Engineer: The target is a bacterial host attachment protein: MIWVVNSNSIVCRIHEFYKKGAKLTLVKELQHPENKLKSGDLTADRPGHYQSSHAARGSYSQPSDPKEIKIDNFYREIAKDLDQERCKQSYDELIIIAPPHLNGLLFQHLDKHVKDLVINNIKKDLVHLPDHELIQFLATHAQFHTEI

The starting antibody Fv, numbered sequentially along each chain, is: VH: QVQLVQSGAEVKKPGSSVKVSCKASGGTFNLGMISWVRQAPGQGLEWMGWIIPLFDTPNYAQKFQGRVIITADESSNTAYMELNSLKSEDTAVYYCAKTGWSEDEEDNSVTAVGLDIWGQGTMVTVSS VL: DIVLTQTPLSLPVSLGDQASISCRSSQSLLLSDGNTYLHWYLQKPGQSPKLLIYKASNRFSGVPDRFSGSGSGTDFTLKISRVEAEDLGVYFCSQEVDLETRTFGAGTKLELK

The two are predicted to dock like this:
């Protein structure tokens, strides 16, 4: 069974993918909508306004960006779920779809045995594609090994 | 640039069959989804079916079910459409086409843009 | 099947005119991703169709600014701000809300008066 893990910072959808018939079946969805950022809270219309790189406050330890902590926790949760489902033998092969930096976060948290089952690693944001476009994308850009 | 090059025009008798080829060139990795569309003289466009060659998964419009066979050969980047039991109303130009993609490099999002690449068309004339 | 009804079927113009072509769908083409799955194609005489507008309002690469698409749900419009000779031909709307079938409108012929 091939699982397609399609995620960004706010949602992870896991589908079973059936090559015969070119079908996707949603089996799980994990959501963290609080990570949805609006670049334009429309208050950002001031030219040249940006955070200074010298915002350090001496030597005391600042917490990491709370948004980045929540995203990292989300991806830790995804990685934990994939390992639990591997142990249950829910899938034999994985296709991972996540934007580049989130892809890196996921792989930092993945168990080695889960990583060994990844057959495609697609560094794109595809969560907004309907299933029929996701299938077409996989058909165009993914490699599938059938046997040795 | 990907290009779709189709086989040449054909003249057929009623009751016979025709097989039109569609070869992709220009460095495509996979064919993706290849769609087949026809246009009778002076008429609009009519969708016939599609194939995803990598998954060997054809789909046919209901009107053509049982008469059309859509196949592909990944090793030659070529799709085929065969139409059987030809009638005079099957006289048309037959097109293949493929889905295009647009990517936003800032957020790495991707979207389909419809049929961005079309073959040149293959005229099939069915006359007695 | 989703029926696409184009009006008018024939649109005579003079060069430099504005042109407006309508496409109406028998059901909504809006999917849960927030996109509307309607595309516009131009077929010049003796040529294959060419993509102009995708997902209701997005100009395809290389399409001049004088073309614009608009609409929502079931009612769609293609506008040409100043018709040029190269714009003459047949315009088709098309929908693709799923893999099973695509539907085309009957076409609108843009021709000189």

Analyst: All structures and binding outcomes here are computed predictions, not measurements.

Engineer: The first candidate changes H:Phe55 to Trp in the heavy chain and L:Arg102 to Asn in the light chain. What happens?

Analyst: H:Phe55 rests against target Phe17, Lys19, Ala139 and Phe144, while L:Arg102 grazes target Gln136. The candidate is a poorer predicted binder. It docks differently, with the tryptophan on target Phe137 and the asparagine making no lasting contact. The larger ring may not fit the original site.

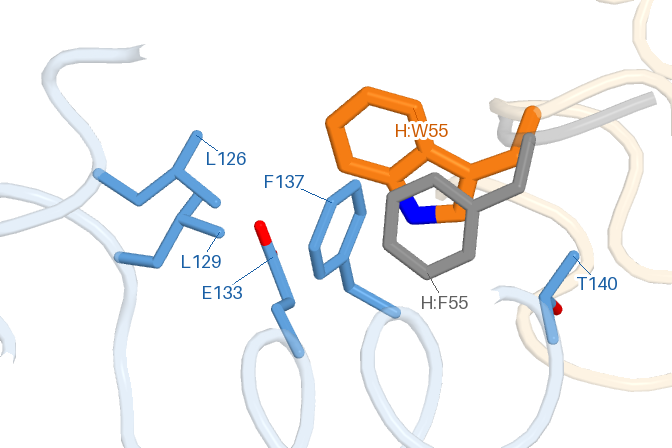
H:Phe55 to Trp near target Phe137 and Thr140, with the old binder overlaid on the new pose, the old side chain gray, the new one orange and target residues blue. Throughout, dashed lines are the polar contacts of just the one model drawn; the text follows the consensus of the predictions, so the two can differ.

Engineer: What about H:Ser109 to Asn, H:Val110 to Pro and L:Lys55 to Arg?

Analyst: The serine brushes target Asp125, the valine meets target Lys124, Leu126 and Phe137, and the lysine forms a salt bridge with target Glu133. The calculation disfavors this set. Asparagine reaches target His128 and proline keeps the valine's partners, but arginine loses the bridge, a plausible cost.

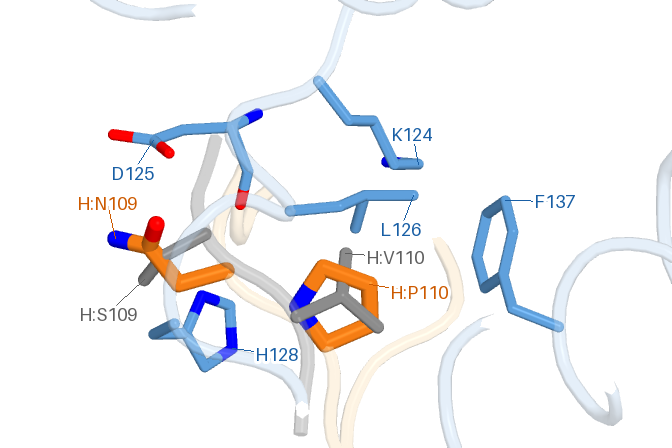
H:Val110 to Pro and H:Ser109 to Asn beside target Leu126, His128 and Phe137.

Engineer: And H:Ile52 to Leu, H:Leu54 to Trp and L:Leu99 to Ile?

Analyst: Both heavy-chain residues touch target Ala139, H:Leu54 also meets target Phe144, and L:Leu99 lies against target His132 and Gln136. This comes out behind in the prediction. The new heavy-chain residues reach further across the target, but L:Ile99 makes only faint contact and H:Asn30 loses its hydrogen bonds to the target backbone. Those losses may outweigh the added packing.

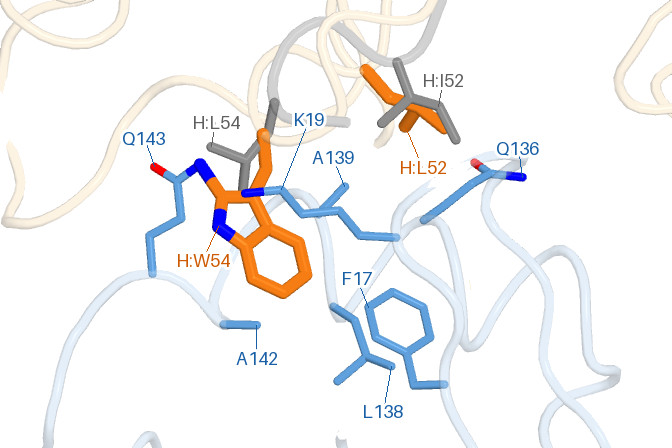
H:Leu54 to Trp and H:Ile52 to Leu near target Phe17, Gln136 and Ala139.

Engineer: How do H:Phe29 to Tyr, H:Gly32 to Ser and H:Thr99 to Ser fare?

Analyst: On the target, the phenylalanine contacts Gln143, the glycine skims Ala139 and Thr140, and the threonine hydrogen-bonds to Gln136. The edits are expected to reduce affinity greatly. H:Ser32 settles against target Thr140, but H:Tyr29 disengages and H:Ser99 loses the hydrogen bond. Keeping a hydroxyl apparently does not ensure its placement.

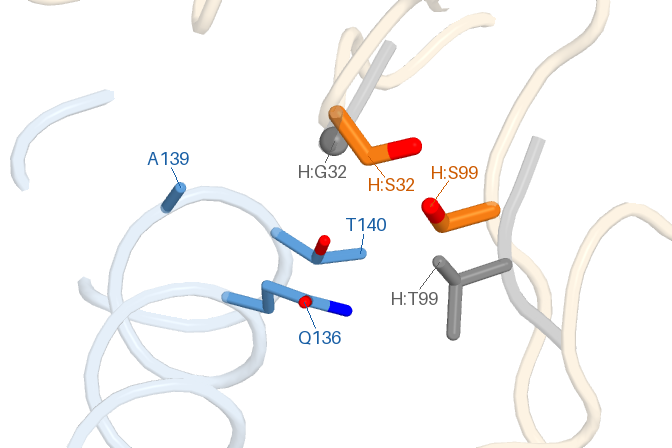
H:Gly32 to Ser and H:Thr99 to Ser with target Gln136, Ala139 and Thr140.

Engineer: Next come H:Leu54 to Glu, L:Tyr37 to Leu and L:Leu99 to Pro.

Analyst: The tyrosine lies against target Pro130 and Glu133, while the leucines cover target Ala139, Phe144, His132 and Gln136. This is a far poorer predicted binder. No reliable pose emerges, so I can only suspect the charge beside a nonpolar patch or proline's constraint on the loop.

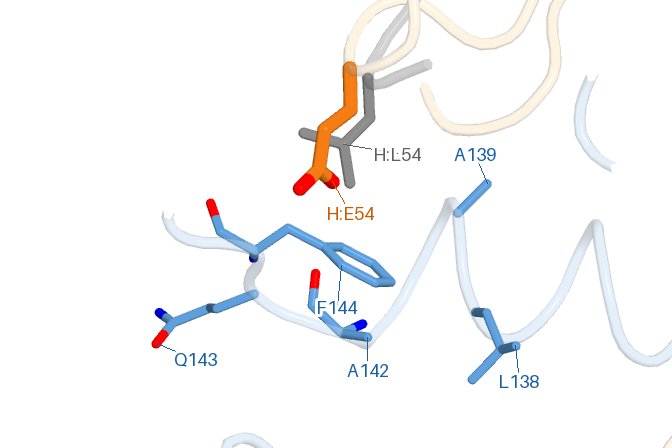
H:Leu54 to Glu, overlaid on the earlier pose, near target Ala139 and Phe144.

Engineer: What of H:Phe55 to Ala, L:Tyr37 to Phe and L:Leu99 to Glu?

Analyst: These alter the ring beside target Phe17 and Phe144 and the light-chain contacts around target Pro130 and His132. The calculation strongly disfavors them. The binder cannot be placed with confidence, though removing so much hydrophobic surface could contribute.

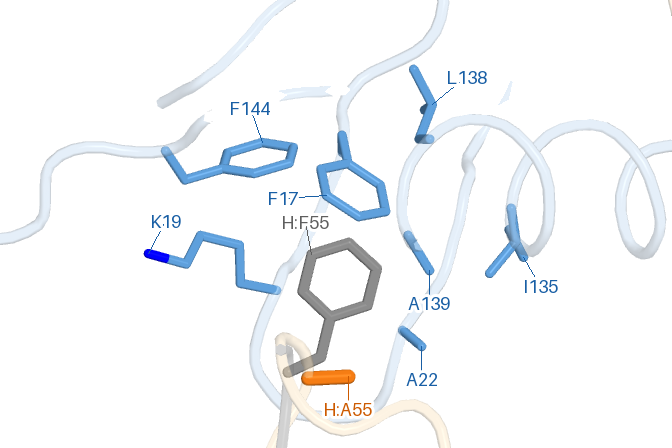
H:Phe55 to Ala, overlaid on the earlier pose, near target Phe17 and Phe144.

Engineer: Suppose we take H:Asn108 to Glu and L:Asp33 to Phe.

Analyst: The asparagine touches target Pro100 and pairs backbones with target Asp125; the aspartate grazes target His128 and Pro130. Predicted binding is about unchanged, so neither edit is kept. Glutamate preserves the contacts and adds a salt bridge to target Lys124, while phenylalanine meets target Arg13, Val127 and His128. Why these additions bring no gain is unclear.

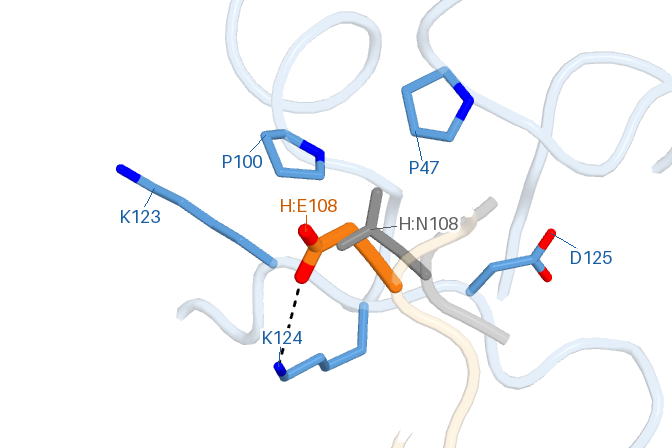
H:Asn108 to Glu with target Pro100, Lys124 and Asp125.

Engineer: And H:Ile52 to Val with L:Asp98 to Phe?

Analyst: The isoleucine sits on target Ala139, and the aspartate lightly touches target His132. The pair comes out far behind in the prediction. Without a trustworthy pose, contacts cannot explain the drop.

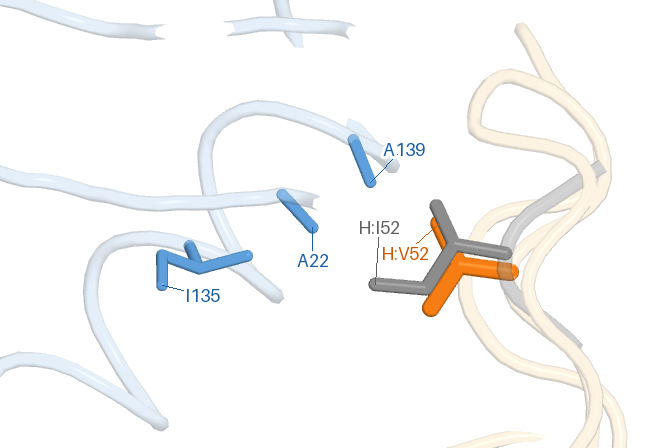
H:Ile52 to Val near target Ala22, Ile135 and Ala139.

Engineer: What follows from H:Asn30 to Leu and H:Phe55 to Leu?

Analyst: The asparagine hydrogen-bonds to the backbone of target Thr140 and Ala142, and the ring's partners include target Phe17 and Phe144. Affinity is expected to fall sharply. H:Leu30 loses contact, and H:Leu55 touches target Lys19, Ala22 and Ala139 but neither aromatic ring. Both losses probably matter, since a leucine side chain offers neither hydrogen bonds nor an aromatic face.

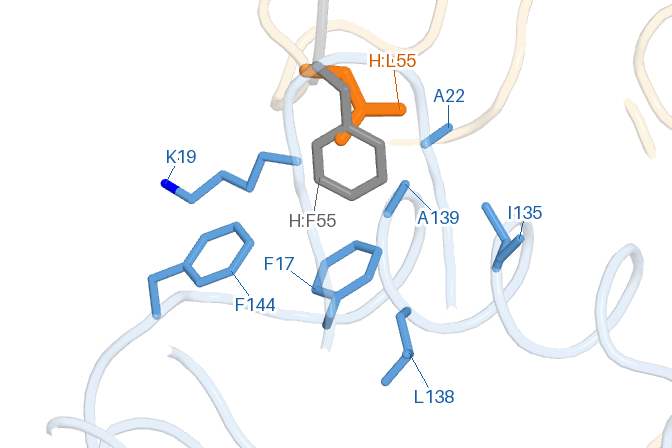
H:Phe55 to Leu among target Phe17, Lys19, Ala139 and Phe144.

Engineer: Consider H:Phe29 to Trp, H:Ala112 to Ile and L:Arg102 to Asn.

Analyst: The originals touch target Gln143, Glu133 and, faintly, Gln136, respectively. This is a much poorer predicted binder. The pose shifts, isoleucine lands on target Ala22 and Ile135, and the other two hold no stable contact. Added bulk may displace the binder.

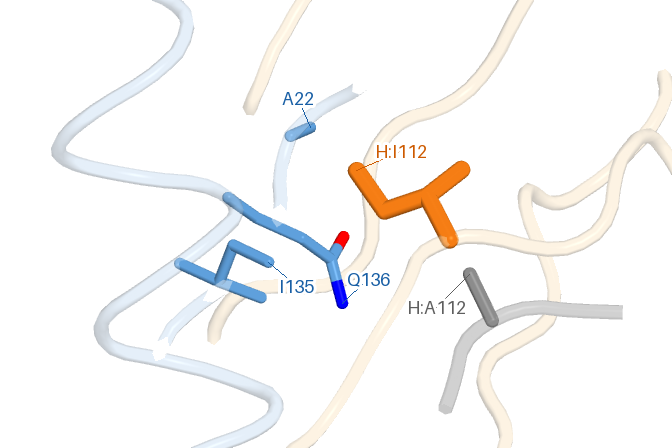
H:Ala112 to Ile near target Ala22 and Ile135, with the old binder overlaid on the new pose.

Engineer: How about H:Gly32 to Ser, L:Tyr37 to Asn and L:Lys55 to Arg?

Analyst: The glycine skims target Ala139 and Thr140, and both light-chain residues engage target Glu133. The candidate is heavily disfavored by the calculation. Its placement is uncertain, but disturbing two partners of that glutamate may be costly.

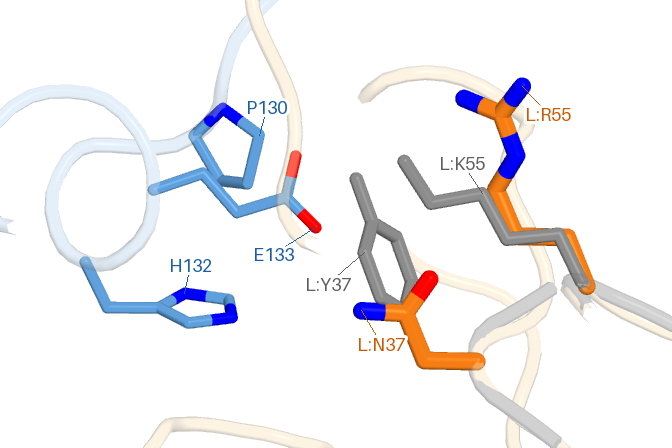
L:Tyr37 to Asn and L:Lys55 to Arg, overlaid on the earlier pose, near target Pro130 and Glu133.

Engineer: And H:Val110 to Ile with L:Tyr37 to Val?

Analyst: The valine contacts target Lys124, Leu126 and Phe137, and the tyrosine target Pro130 and Glu133. The prediction is roughly level, so the starting design stays. H:Ile110 keeps both hydrophobic partners, and L:Val37 only brushes the glutamate. A new hydrogen bond from L:Asn35 to the backbone of target His128 may compensate.

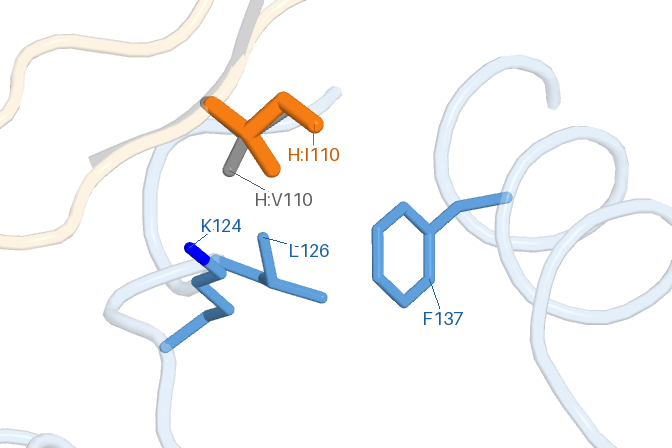
H:Val110 to Ile beside target Lys124, Leu126 and Phe137.

Engineer: What if H:Val110 to Ile comes with L:Phe60 to Ala and L:Glu96 to Asp?

Analyst: The valine starts with those same partners, and L:Phe60 has no stable target contact. L:Glu96 makes a backbone hydrogen bond with target His132 and sits near the like-charged target Glu133. This comes out ahead in the prediction and becomes the best design so far. Isoleucine trades target Lys124 for a backbone hydrogen bond with target His128, alanine remains out of contact, and aspartate keeps both the bond and the acidic neighbor. The shorter acid might ease repulsion, but no edit is isolated.

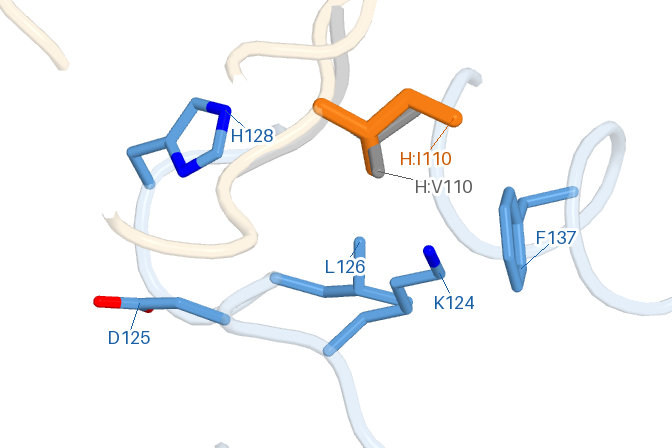
H:Val110 to Ile with target Leu126, His128 and Phe137.

Engineer: From there, what about H:Pro58 to Ala and H:Ile110 to Val?

Analyst: The proline has no persistent target contact; the isoleucine engages target Leu126, His128 and Phe137. The calculation favors the pair, and both carry forward. Valine regains target Lys124 and pairs backbones with target Asp125. Alanine stays off the target, but nearby H:Phe55 gains target Ile135, perhaps because the loop relaxes. The isoleucine appears dispensable.

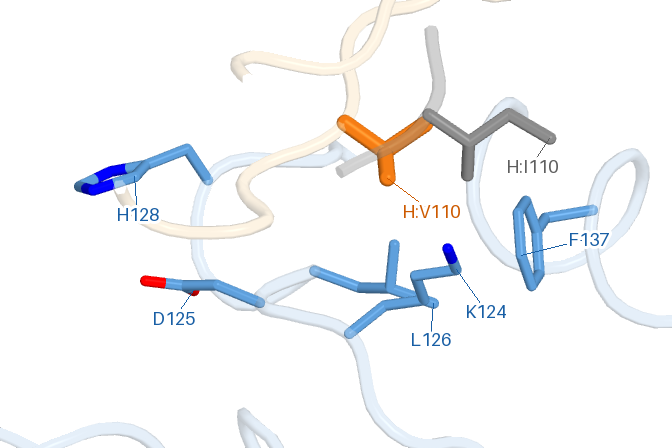
H:Ile110 to Val with target Lys124, Asp125 and Phe137.

Engineer: How do H:Phe55 to Ser and L:Val97 to Tyr compare?

Analyst: The ring now nestles among target Phe17, Lys19, Ala22, Ile135, Leu138, Ala139 and Phe144, while the valine grazes target His132. This is a poorer predicted binder than the best design so far and is dropped. In a different pose, serine meets target Phe137 and hydrogen-bonds to target Thr140, and tyrosine skims target Lys20 and Gly21. The ring likely anchors the earlier orientation.

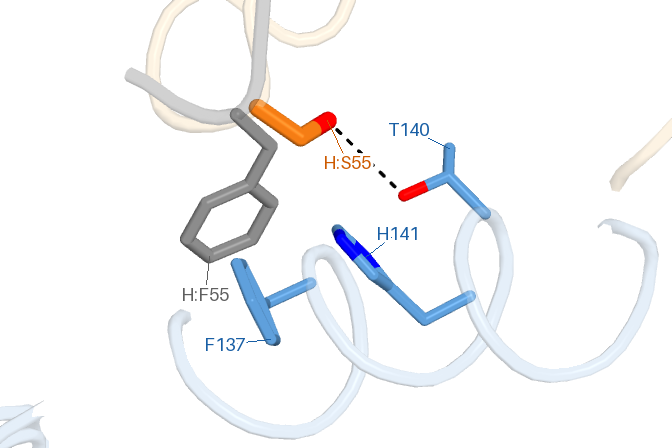
H:Phe55 to Ser near target Phe137 and Thr140, with the old binder overlaid on the new pose.

Engineer: And H:Leu54 to Asn with H:Ser109 to Asp?

Analyst: The leucine rests on target Ala139 and Phe144, and the serine on target Asp125. These edits are expected to enhance affinity, and both are kept. Asparagine still touches target Phe144 and hydrogen-bonds to the backbone of target Ala139 and Ala142, while aspartate contacts target His128. A neutral amide can donate hydrogen bonds to backbone carbonyls, as leucine and glutamate cannot, which may help, though either edit could supply the gain.

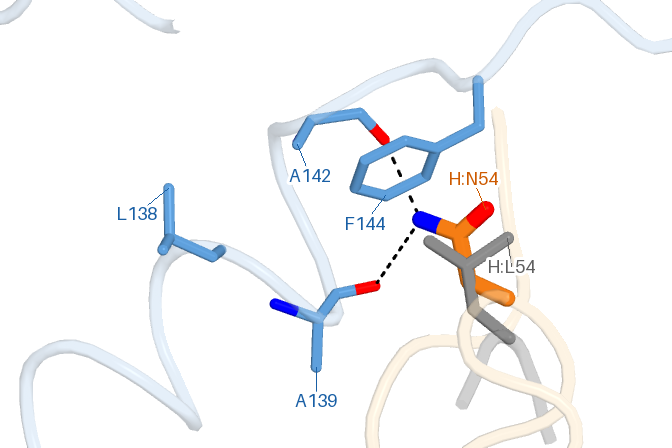
H:Leu54 to Asn with target Ala139, Ala142 and Phe144.

Engineer: Which design is best overall?

Analyst: That one, a far better predicted binder than the start. It carries H:Leu54 to Asn, H:Pro58 to Ala, H:Ser109 to Asp, L:Phe60 to Ala and L:Glu96 to Asp, and its interface is modelled with confidence: VH: QVQLVQSGAEVKKPGSSVKVSCKASGGTFNLGMISWVRQAPGQGLEWMGWIIPNFDTANYAQKFQGRVIITADESSNTAYMELNSLKSEDTAVYYCAKTGWSEDEEDNDVTAVGLDIWGQGTMVTVSS VL: DIVLTQTPLSLPVSLGDQASISCRSSQSLLLSDGNTYLHWYLQKPGQSPKLLIYKASNRASGVPDRFSGSGSGTDFTLKISRVEAEDLGVYFCSQDVDLETRTFGAGTKLELK

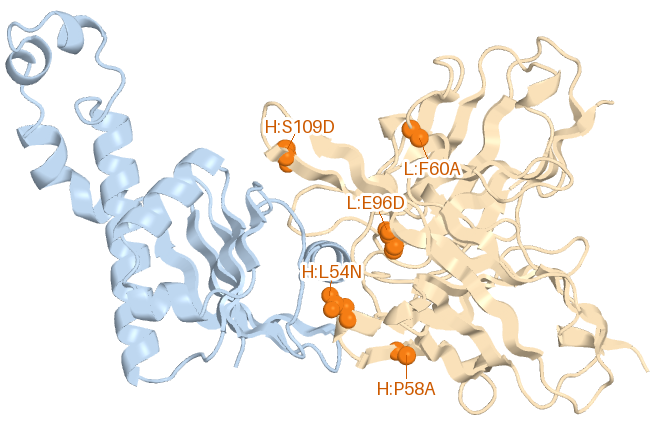
The whole final complex, with the target pale blue, the binder pale orange and side chains that differ from the start as orange spheres.

Engineer: What does this target want from a binder?

Analyst: The predictions favor H:Phe55 in the hydrophobic site around target Phe17 and Phe144, with the amides of H:Asn30 and H:Asn54 bonding to nearby target backbone. H:Trp101 and H:Val110 supply nonpolar cover for target Phe137, and L:Leu99 for target His132 and Ile135. On the polar side, H:Thr99 hydrogen-bonds to target Gln136, L:Lys55 pairs with target Glu133, and H:Glu103 with target Lys124.

They disfavor candidates that replace H:Phe55 or L:Leu99, enlarge H:Ala112, or give up the polar contacts of H:Asn30, H:Thr99 or L:Lys55. Because the edits come in groups, these preferences are inferences. Overall, the predictions favor a snug aromatic anchor and well-placed hydrogen bonds over extra bulk.